# Editing a minibinder against a secretion activator protein

The target, a secretion activator protein from Pseudomonadota: MKYPQAYLIAFERVIGHEGKYQNLYDDRGNWTTGTVGQGECKGTKFGISAMSYPHLNIEQLSIEQAKEVYYHDFWLKLGGDNLHKALMYQLFDASIHHGCWRAMRFLQRAVGTKDDGYYGKKTEAAVKAADHNDVLLKFLADRLDYMNDTKAWRKFSRGWSQRIAENLRLAATDN

The starting minibinder, 75 residues long: SYLEPFKNPKFKELFLNKFKKSPPYDSPEAQELLKKIQTPEGEEYLDDLEKDDDQDVLIDQFMDQYFAAREELEQ

In silico complex, binder last:
Amino acid sequence: MKYPQAYLIAFERVIGHEGKYQNLYDDRGNWTTGTVGQGECKGTKFGISAMSYPHLNIEQLSIEQAKEVYYHDFWLKLGGDNLHKALMYQLFDASIHHGCWRAMRFLQRAVGTKDDGYYGKKTEAAVKAADHNDVLLKFLADRLDYMNDTKAWRKFSRGWSQRIAENLRLAATDN
Amino acid sequence: SYLEPFKNPKFKELFLNKFKKSPPYDSPEAQELLKKIQTPEGEEYLDDLEKDDDQDVLIDQFMDQYFAAREELEQ
């Protein structure tokens, strides 16, 4: 299957973080039910978890199957190829971490539309009218503010802060 | 309102068929969410859940199936 070049670049950036198979017993994401000890501990590979995909054979996932999953379940849900590539990457990266709905709301707040999480005609028009550099900065700021307010921040703040710093550098490269 | 599609019986049917296959469907939290989205307070309830990272899987699955149903209806 042929993918857009922007997606291939985005996928490599995301998968470039560790994607090795793991099935740690105490990781709720590894369980088909999302509850440790209940259901089947199928694990996580390429960032694709048994909790999110309880019917997939996680251990046997190929890189090409992972590419299909990320394309259809994240990339295409986020406006696809209609956004500036810098914005599209930031939206894609955020969606993998926070879900597509939260990621879209970050974009909508950055462009000043209703933050209903739906990429519709009003959101598209606002994105096209905005300076994408301003949008990138506001998006990353809002994402960082959100992460800072989570319960998980205390555990993961170093890694998450490093991710935002990397994303700022990538936004500067991609703009 | 982004919950307006739930007023359409065809959308509700498409959504529920997709959502009931999701892992948290039978949880008390999922059933409460299904009830709340049909009230005037539904959007605010979802906005509050957005801020609760303990419910991130429920919200992700709910919104994934919401948008999947919406896309299918628009075909």
């Amino acid at each position: 299957m042929k993918y857009p070049q922007a997606y291939l670049i985005a996928f490599e950036r995301v998968i470039g973080h560790e994607g090795k198979y793991q099935n740690l017993y105490d990781d709720r994401g590894n369980w088909t039910t999302g509850t440790v000890g209940q259901g089947e501990c199928k694990g996580t590979k390429f960032g694709i978890s048994a909790m999110s995909y309880p019917h997939l054979n996680i251990e046997q996932l190929s890189i090409e199957q992972a590419k299909e999953v990320y394309y259809h379940d994240f990339w295409l849900k986020l406006g696809g190829d209609n956004l500036h590539k810098a914005l599209m990457y930031q939206l894609f990266d955020a969606s993998i971490h926070h879900g597509c709905w939260r990621a879209m709301r970050f974009l909508q707040r950055a462009v000043g539309t209703k933050d209903d999480g739906y990429y519709g005609k009003k959101t598209e028009a606002a994105v096209k009218a905005a300076d994408h550099n301003d949008v990138l900065l506001k998006f990353l700021a809002d994402r960082l503010d959100y992460m800072n307010d989570t319960k998980a921040w205390r555990k993961f703040s170093r890694g998450w802060s490093q991710r935002i710093a990397e994303n700022l550098r990538l936004a500067a490269t991609d703009n | 309102s982004y919950l307006e599609p739930f007023k359409n019986p065809k959308f509700k049917e498409l959504f529920l068929n997709k959502f009931k296959k999701s892992p948290p469907y039978d949880s008390p939290e999922a059933q409460e969410l299904l009830k709340k989205i049909q009230t005037p307070e539904g959007e605010e309830y979802l906005d509050d859940l957005e801020k609760d990272d303990d419910q991130d899987v429920l919200i992700d699955q709910f919104m994934d199936q919401y948008f999947a149903a919406r896309e299918e209806l628009e075909q």

The site centred on the target's W101, a helical residue close to the basic R102, R105 and R109. Target loops supplied further patches at M51 to P54, D116 to Y118 and T150 to A152. The binder faced these with helices 4 and 5 and several loops.

Every structure and binding outcome described here was predicted by computation rather than measured. Each step edited the working design, the best variant up to that point, and was judged against it.

## Step 1: P to T at position 23

Changing P to T at position 23 was predicted to be tolerated, with no gain, so proline stayed. This loop residue had rested on the target's P54, whereas threonine only grazed target T32, M51 and P54. The proline contact apparently contributed little.

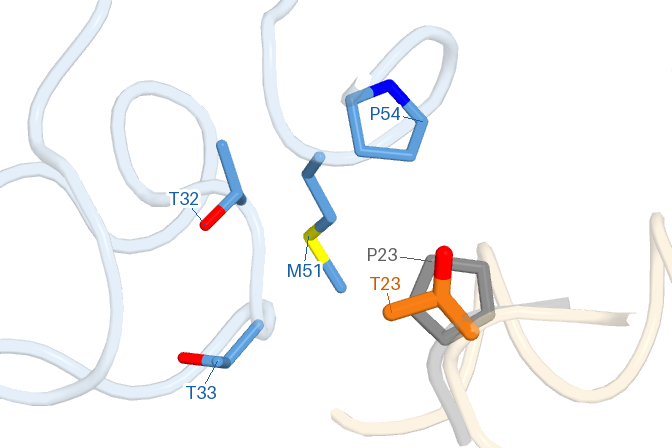
P to T at position 23, with the old side chain gray, the new one orange and target T32, T33, M51 and P54 blue. The close-ups each come from a single predicted structure, whose polar contacts are dashed; the text counts only contacts that most of the models share.

## Step 2: D to E at position 53

The predicted effect of D to E at position 53 was negative, and the edit was dropped. From its loop, aspartate had packed against target T150 and K151 and hydrogen-bonded to the backbone of K151 and A152. The variant could not be placed reliably. Glutamate keeps the charge but adds a methylene, so reach probably mattered.

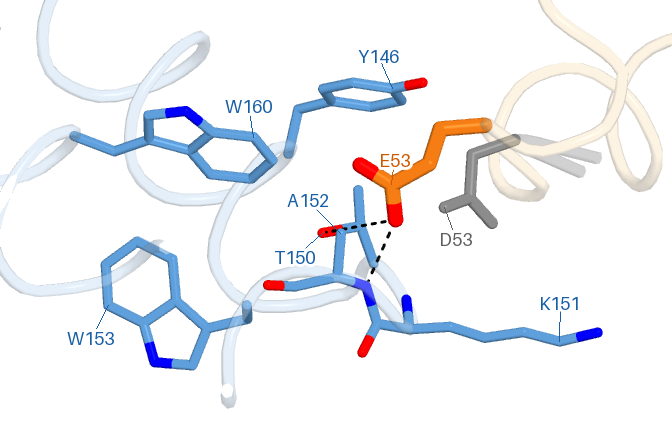
D to E at position 53, near target T150, K151 and A152.

## Step 3: Y to R at position 2

With Y to R at position 2, the modelled interface deteriorated, and the edit was set aside. The loop tyrosine had lain against target W101 and D116. No dependable pose emerged for arginine, though an added positive charge may have been unwelcome near the target's own arginines.

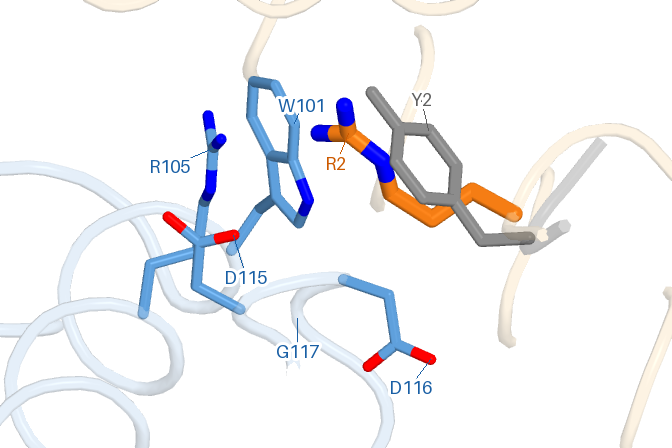
Y to R at position 2, laid onto the earlier design's pose beside target W101, R105 and D116.

## Step 4: D to E at position 54

D to E at position 54 had a neutral predicted effect and was not kept. This loop residue exchanged a salt bridge with target K151 for a backbone hydrogen bond to target R28, while the binder's Y2 left target W101 and D116. Contacts could evidently rearrange without changing the overall result.

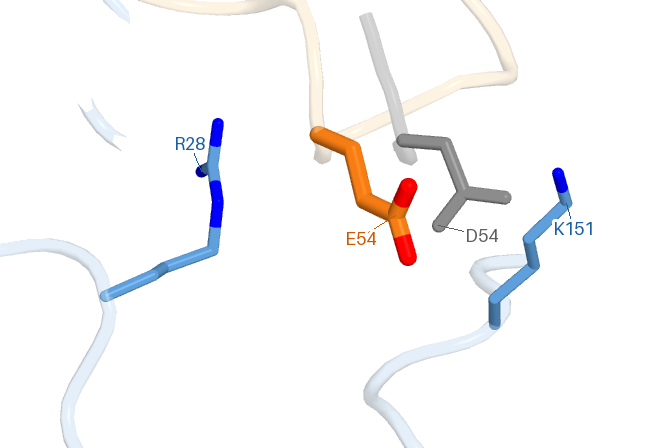
D to E at position 54, with target R28 and K151.

## Step 5: I to H at position 59

The modelled interface held level after I to H at position 59, and isoleucine remained. Both side chains reached target W101 from helix 5, but the pose shifted. The binder's K51 gained contacts with target Y146 and D149, while its E50 gained a hydrogen bond to Y146 and lost its backbone bond to target R102 and its hold on R105. These changes may have cancelled out.

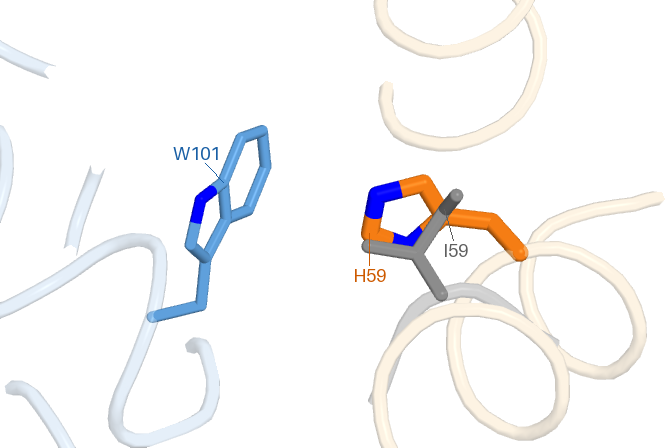
I to H at position 59, beside target W101.

## Step 6: D to W at position 53

D to W at position 53 was predicted to be damaging and was discarded. No trustworthy pose was obtained. A bulky indole cannot accept hydrogen bonds as aspartate does, and together with the glutamate result this suggested that the target's T150 to A152 loop suited a short acceptor.

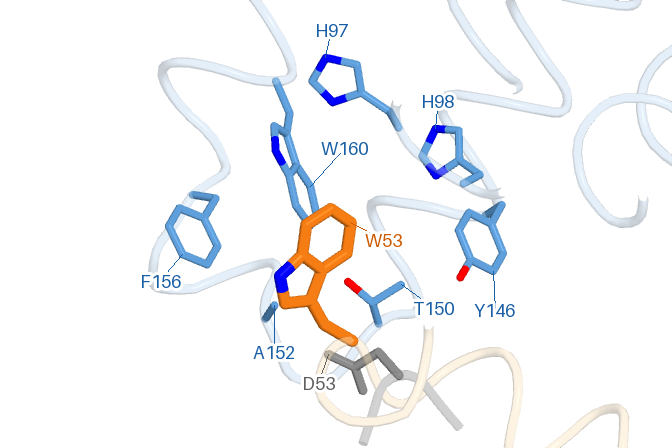
D to W at position 53, among target H97, H98, Y146, T150 and A152.

## Step 7: D to Q at position 52

For D to Q at position 52, the predicted effect was negative, so aspartate stayed. This loop residue had formed a salt bridge with target K151, which neutral glutamine cannot do. That loss was a plausible cause, although the variant's placement was too uncertain to show it.

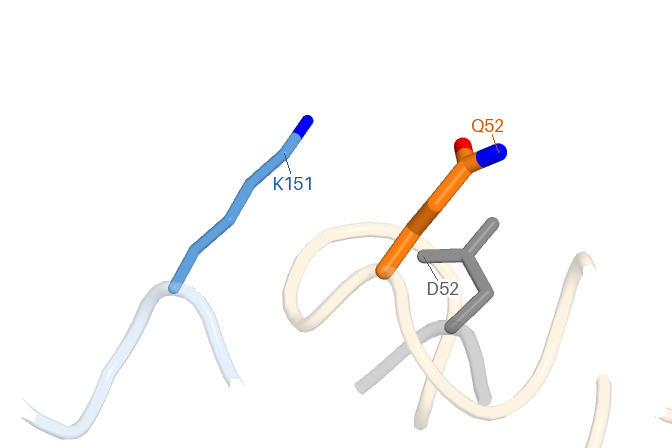
D to Q at position 52, next to target K151.

## Step 8: L to P at position 46

L to P at position 46 was predicted to be tolerated, but was not adopted. Leucine in helix 4 had touched target W101, whereas proline made no lasting contact. The binder's E50 and D53 lost some interactions, while its P24, E29 and D56 engaged target M51, R28 and H98, respectively. Those gains perhaps offset a residue that usually disrupts helices.

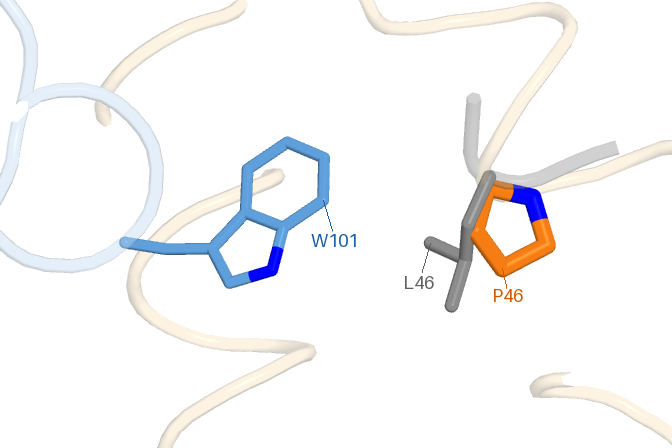
L to P at position 46, with target W101.

## Step 9: F to H at position 67

After F to H at position 67, the modelled interface was about as good as before, and phenylalanine was retained. Its ring had extended from helix 5 to target W101, G117 and Y118. Histidine kept the Y118 contact and hydrogen-bonded to the backbone of target D116, while binder D52 gained a backbone hydrogen bond to target R102. Polar bonds seemed to compensate for reduced packing.

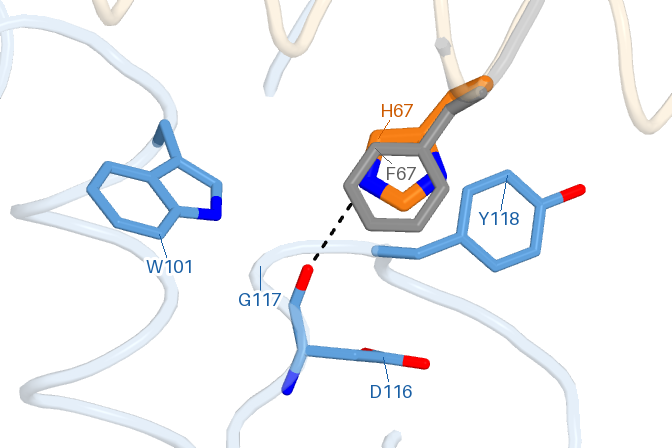
F to H at position 67, with the old binder laid onto the new pose near target W101, D116, G117 and Y118.

## Step 10: M to R at position 63

The modelled interface deteriorated with M to R at position 63, and the edit was rejected. Methionine in helix 5 had nestled against target W101. The variant lacked a credible pose, possibly because it brought a charge into a nonpolar contact.

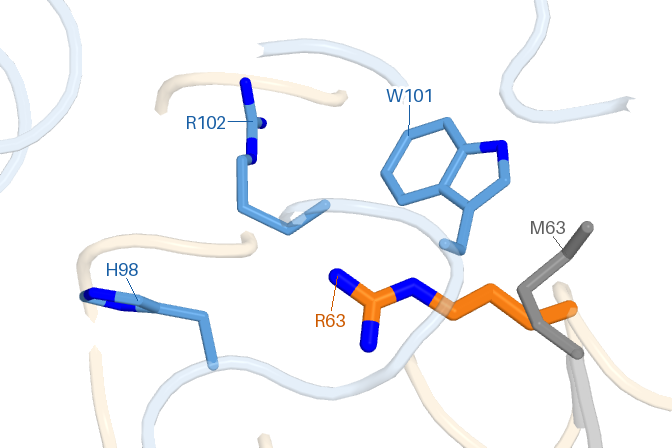
M to R at position 63, near target H98, W101 and R102.

## Step 11: Y to N at position 2

Y to N at position 2 had a strongly positive predicted effect and entered the working design. Tyrosine's packing against target W101 and D116 disappeared, and the small, neutral asparagine found no stable partner. The contacts did not explain the gain.

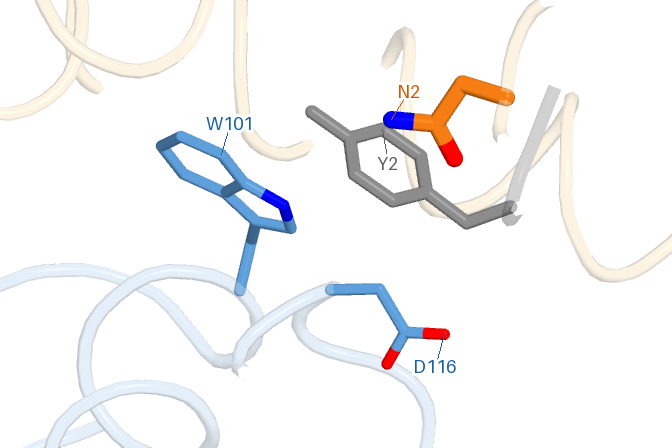
Y to N at position 2, with target W101 and D116.

## Step 12: E to L at position 50

With E to L at position 50, the modelled interface improved, and the edit was carried forward. Glutamate in helix 4 had formed salt bridges with target R105 and R109 and also contacted W101, R102 and Y146. Leucine kept only the W101 packing and the backbone hydrogen bond to R102. The pose shifted, and the binder's E29 and D54 both paired with target R28. A nonpolar neighbour may have suited the tryptophan better, or the benefit may have come from the repositioning.

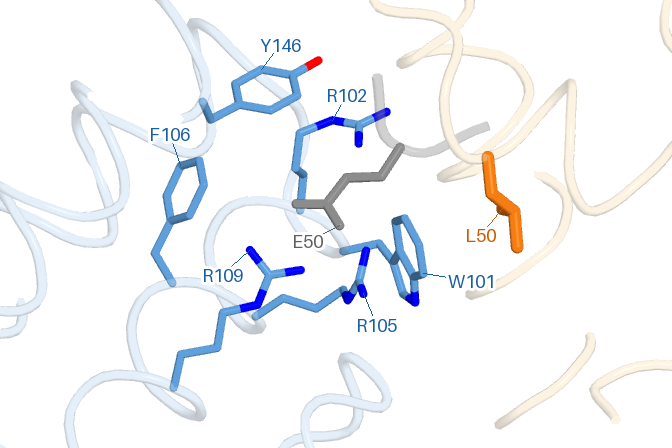
E to L at position 50, among target W101, R102, R105, R109 and Y146.

## Step 13: P to Y at position 28, V to F at position 57, F to V at position 67

Together, P to Y at position 28, V to F at position 57 and F to V at position 67 were predicted to be severely damaging, and none was kept. The binder's Y28, in helix 3, lost proline's faint contact with target T33, while its F57, in helix 5, reached target S52 as well as M51. Binder V67 merely brushed target W101 and G117.

In the shifted pose, binder R70 engaged target D116 and Y118, but the salt bridges to target R28 and binder D56's contact with target H98 vanished. Removing the ring at position 67 may have hurt, although no edit was isolated.

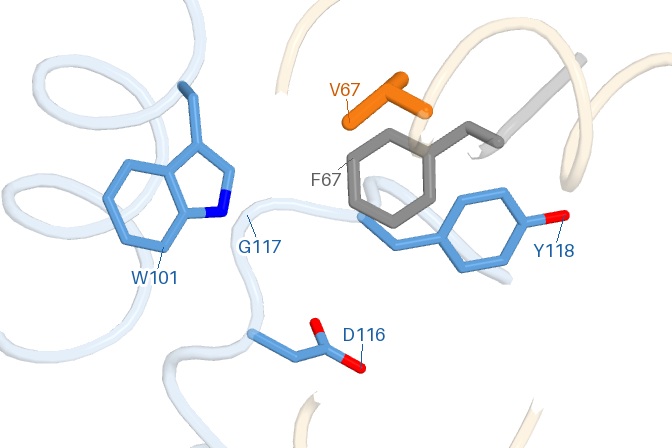
F to V at position 67, beside target W101, D116, G117 and Y118.

## Step 14: M to L at position 63

M to L at position 63 made the modelled interface deteriorate sharply, so methionine stayed. The variant had no reliable placement. As both arginine and branched, nonpolar leucine fared worse, the contact with target W101 probably depended on methionine's slender shape as well as its hydrophobicity.

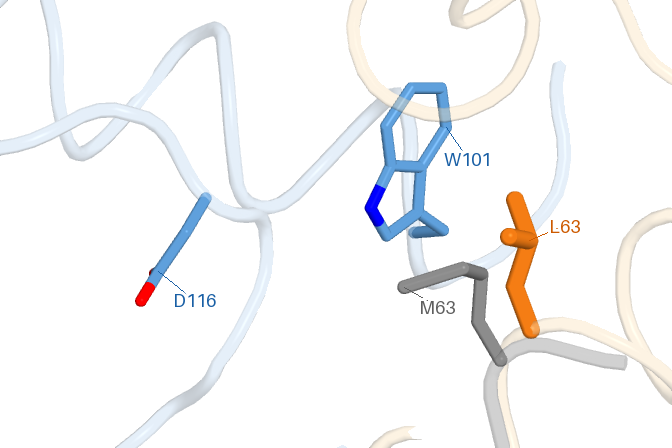
M to L at position 63, laid onto the earlier design's pose with target W101 and D116.

## Step 15: N to Y at position 2, P to L at position 24, L to F at position 49

The combination of N to Y at position 2, P to L at position 24 and L to F at position 49 was predicted to be advantageous and became the working design. The restored tyrosine packed against target W101 and D116, now also hydrogen-bonding to W101 and the D116 backbone. Binder L24, in a loop, settled on target M51, which proline had only skimmed. Position 49, in helix 4, had no steady contact before or after. Binder V57 gained target S52, while binder D54 lost its salt bridge with target R28.

No single edit could take the credit. Since removing tyrosine had helped earlier, its value may have depended on the surrounding sequence and pose.

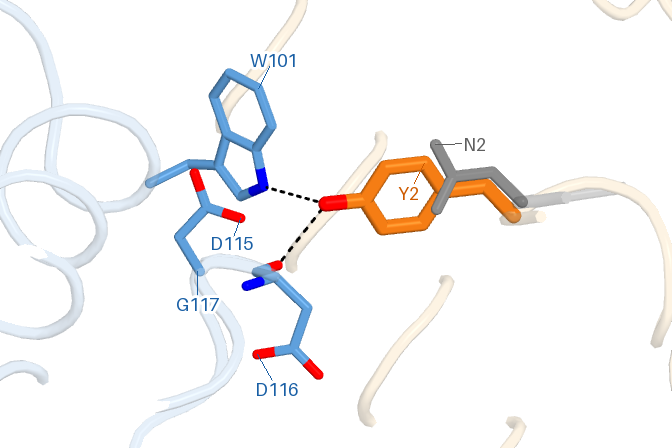
N to Y at position 2, near target W101, D115, D116 and G117.

## Step 16: E to Q at position 29, L to I at position 50, F to I at position 67

The predicted effect of E to Q at position 29, L to I at position 50 and F to I at position 67 was strongly negative, and the set was dropped. Binder Q29, in helix 3, lost the salt bridge with target R28, while binder I50 preserved leucine's contacts and I67 held only target Y118. Binder R70 engaged target D116 and Y118, but binder Y2 lost its hydrogen bonds and D56 left target H98. An aliphatic residue at position 67 was again a suspect, though only as part of a group.

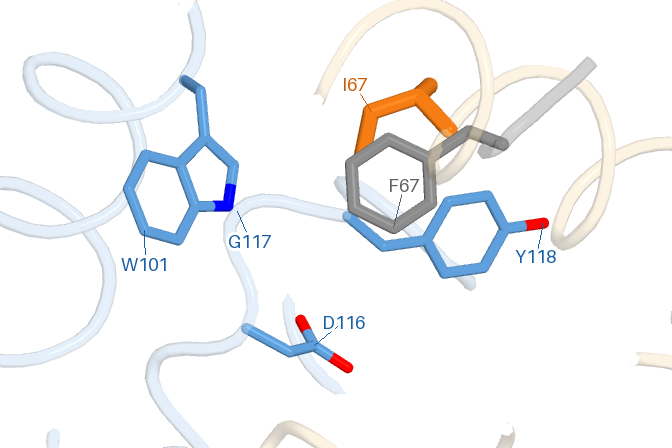
F to I at position 67, with target W101, D116, G117 and Y118.

## Step 17: V to T at position 57

V to T at position 57 was predicted to be tolerated, without benefit, so valine remained. Threonine, similar in shape, preserved the packing from helix 5 against target M51 and S52. The salt bridge between binder E29 and target R28 disappeared, suggesting that it was dispensable.

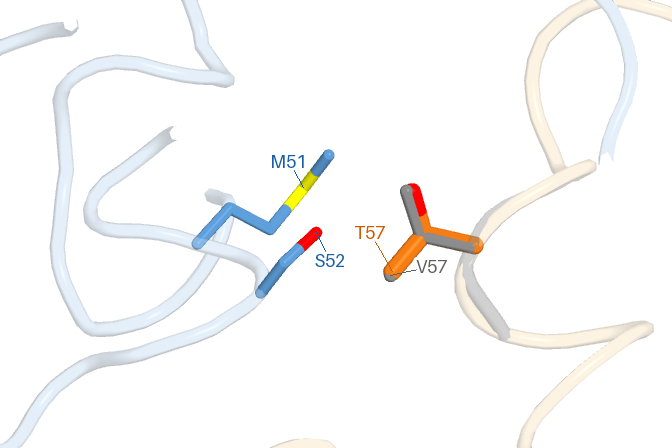
V to T at position 57, beside target M51 and S52.

## The resulting design

The best design came from step 15, and its modelled interface was confidently placed and greatly improved over the start. Its net edits were P to L at position 24, L to F at position 49 and E to L at position 50.

Its sequence: SYLEPFKNPKFKELFLNKFKKSPLYDSPEAQELLKKIQTPEGEEYLDDFLKDDDQDVLIDQFMDQYFAAREELEQ

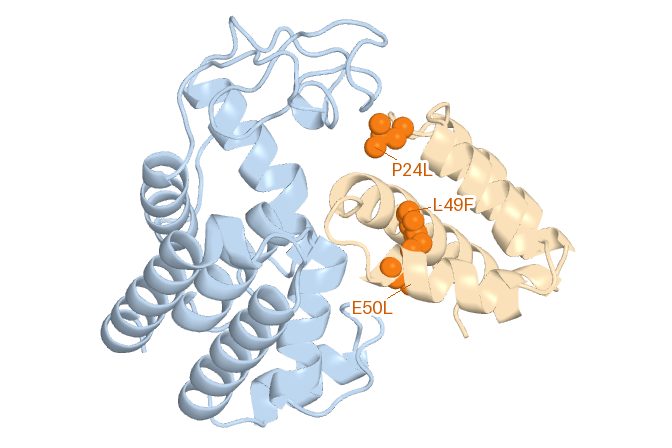
The final complex, with the target pale blue, the binder pale orange and side chains that differ from the start as orange spheres.

## What this target wants from a binder

The predictions favored a largely nonpolar surround for target W101, built from binder Y2, L50, I59, M63 and F67. Position 63 preferred methionine, and position 50 preferred leucine to glutamate. Histidine was tolerated at 59 and 67, while the choice between tyrosine and asparagine at 2 appeared to depend on context. Nearby, binder L24 and V57 covered target M51, with threonine also acceptable at 57.

Around this core, the predictions favored keeping aspartate at binder positions 52 and 53, by the target's T150 to A152 loop. Binder D56, D60, D64 and E71 met target R102, the C100 and W101 backbone, K77 and Y118, respectively, but were never varied.

The models argued against arginine at binder position 2, glutamine at 52, larger side chains at 53, and arginine or leucine at 63. Less certainly, they also argued against giving up an aromatic ring at 67.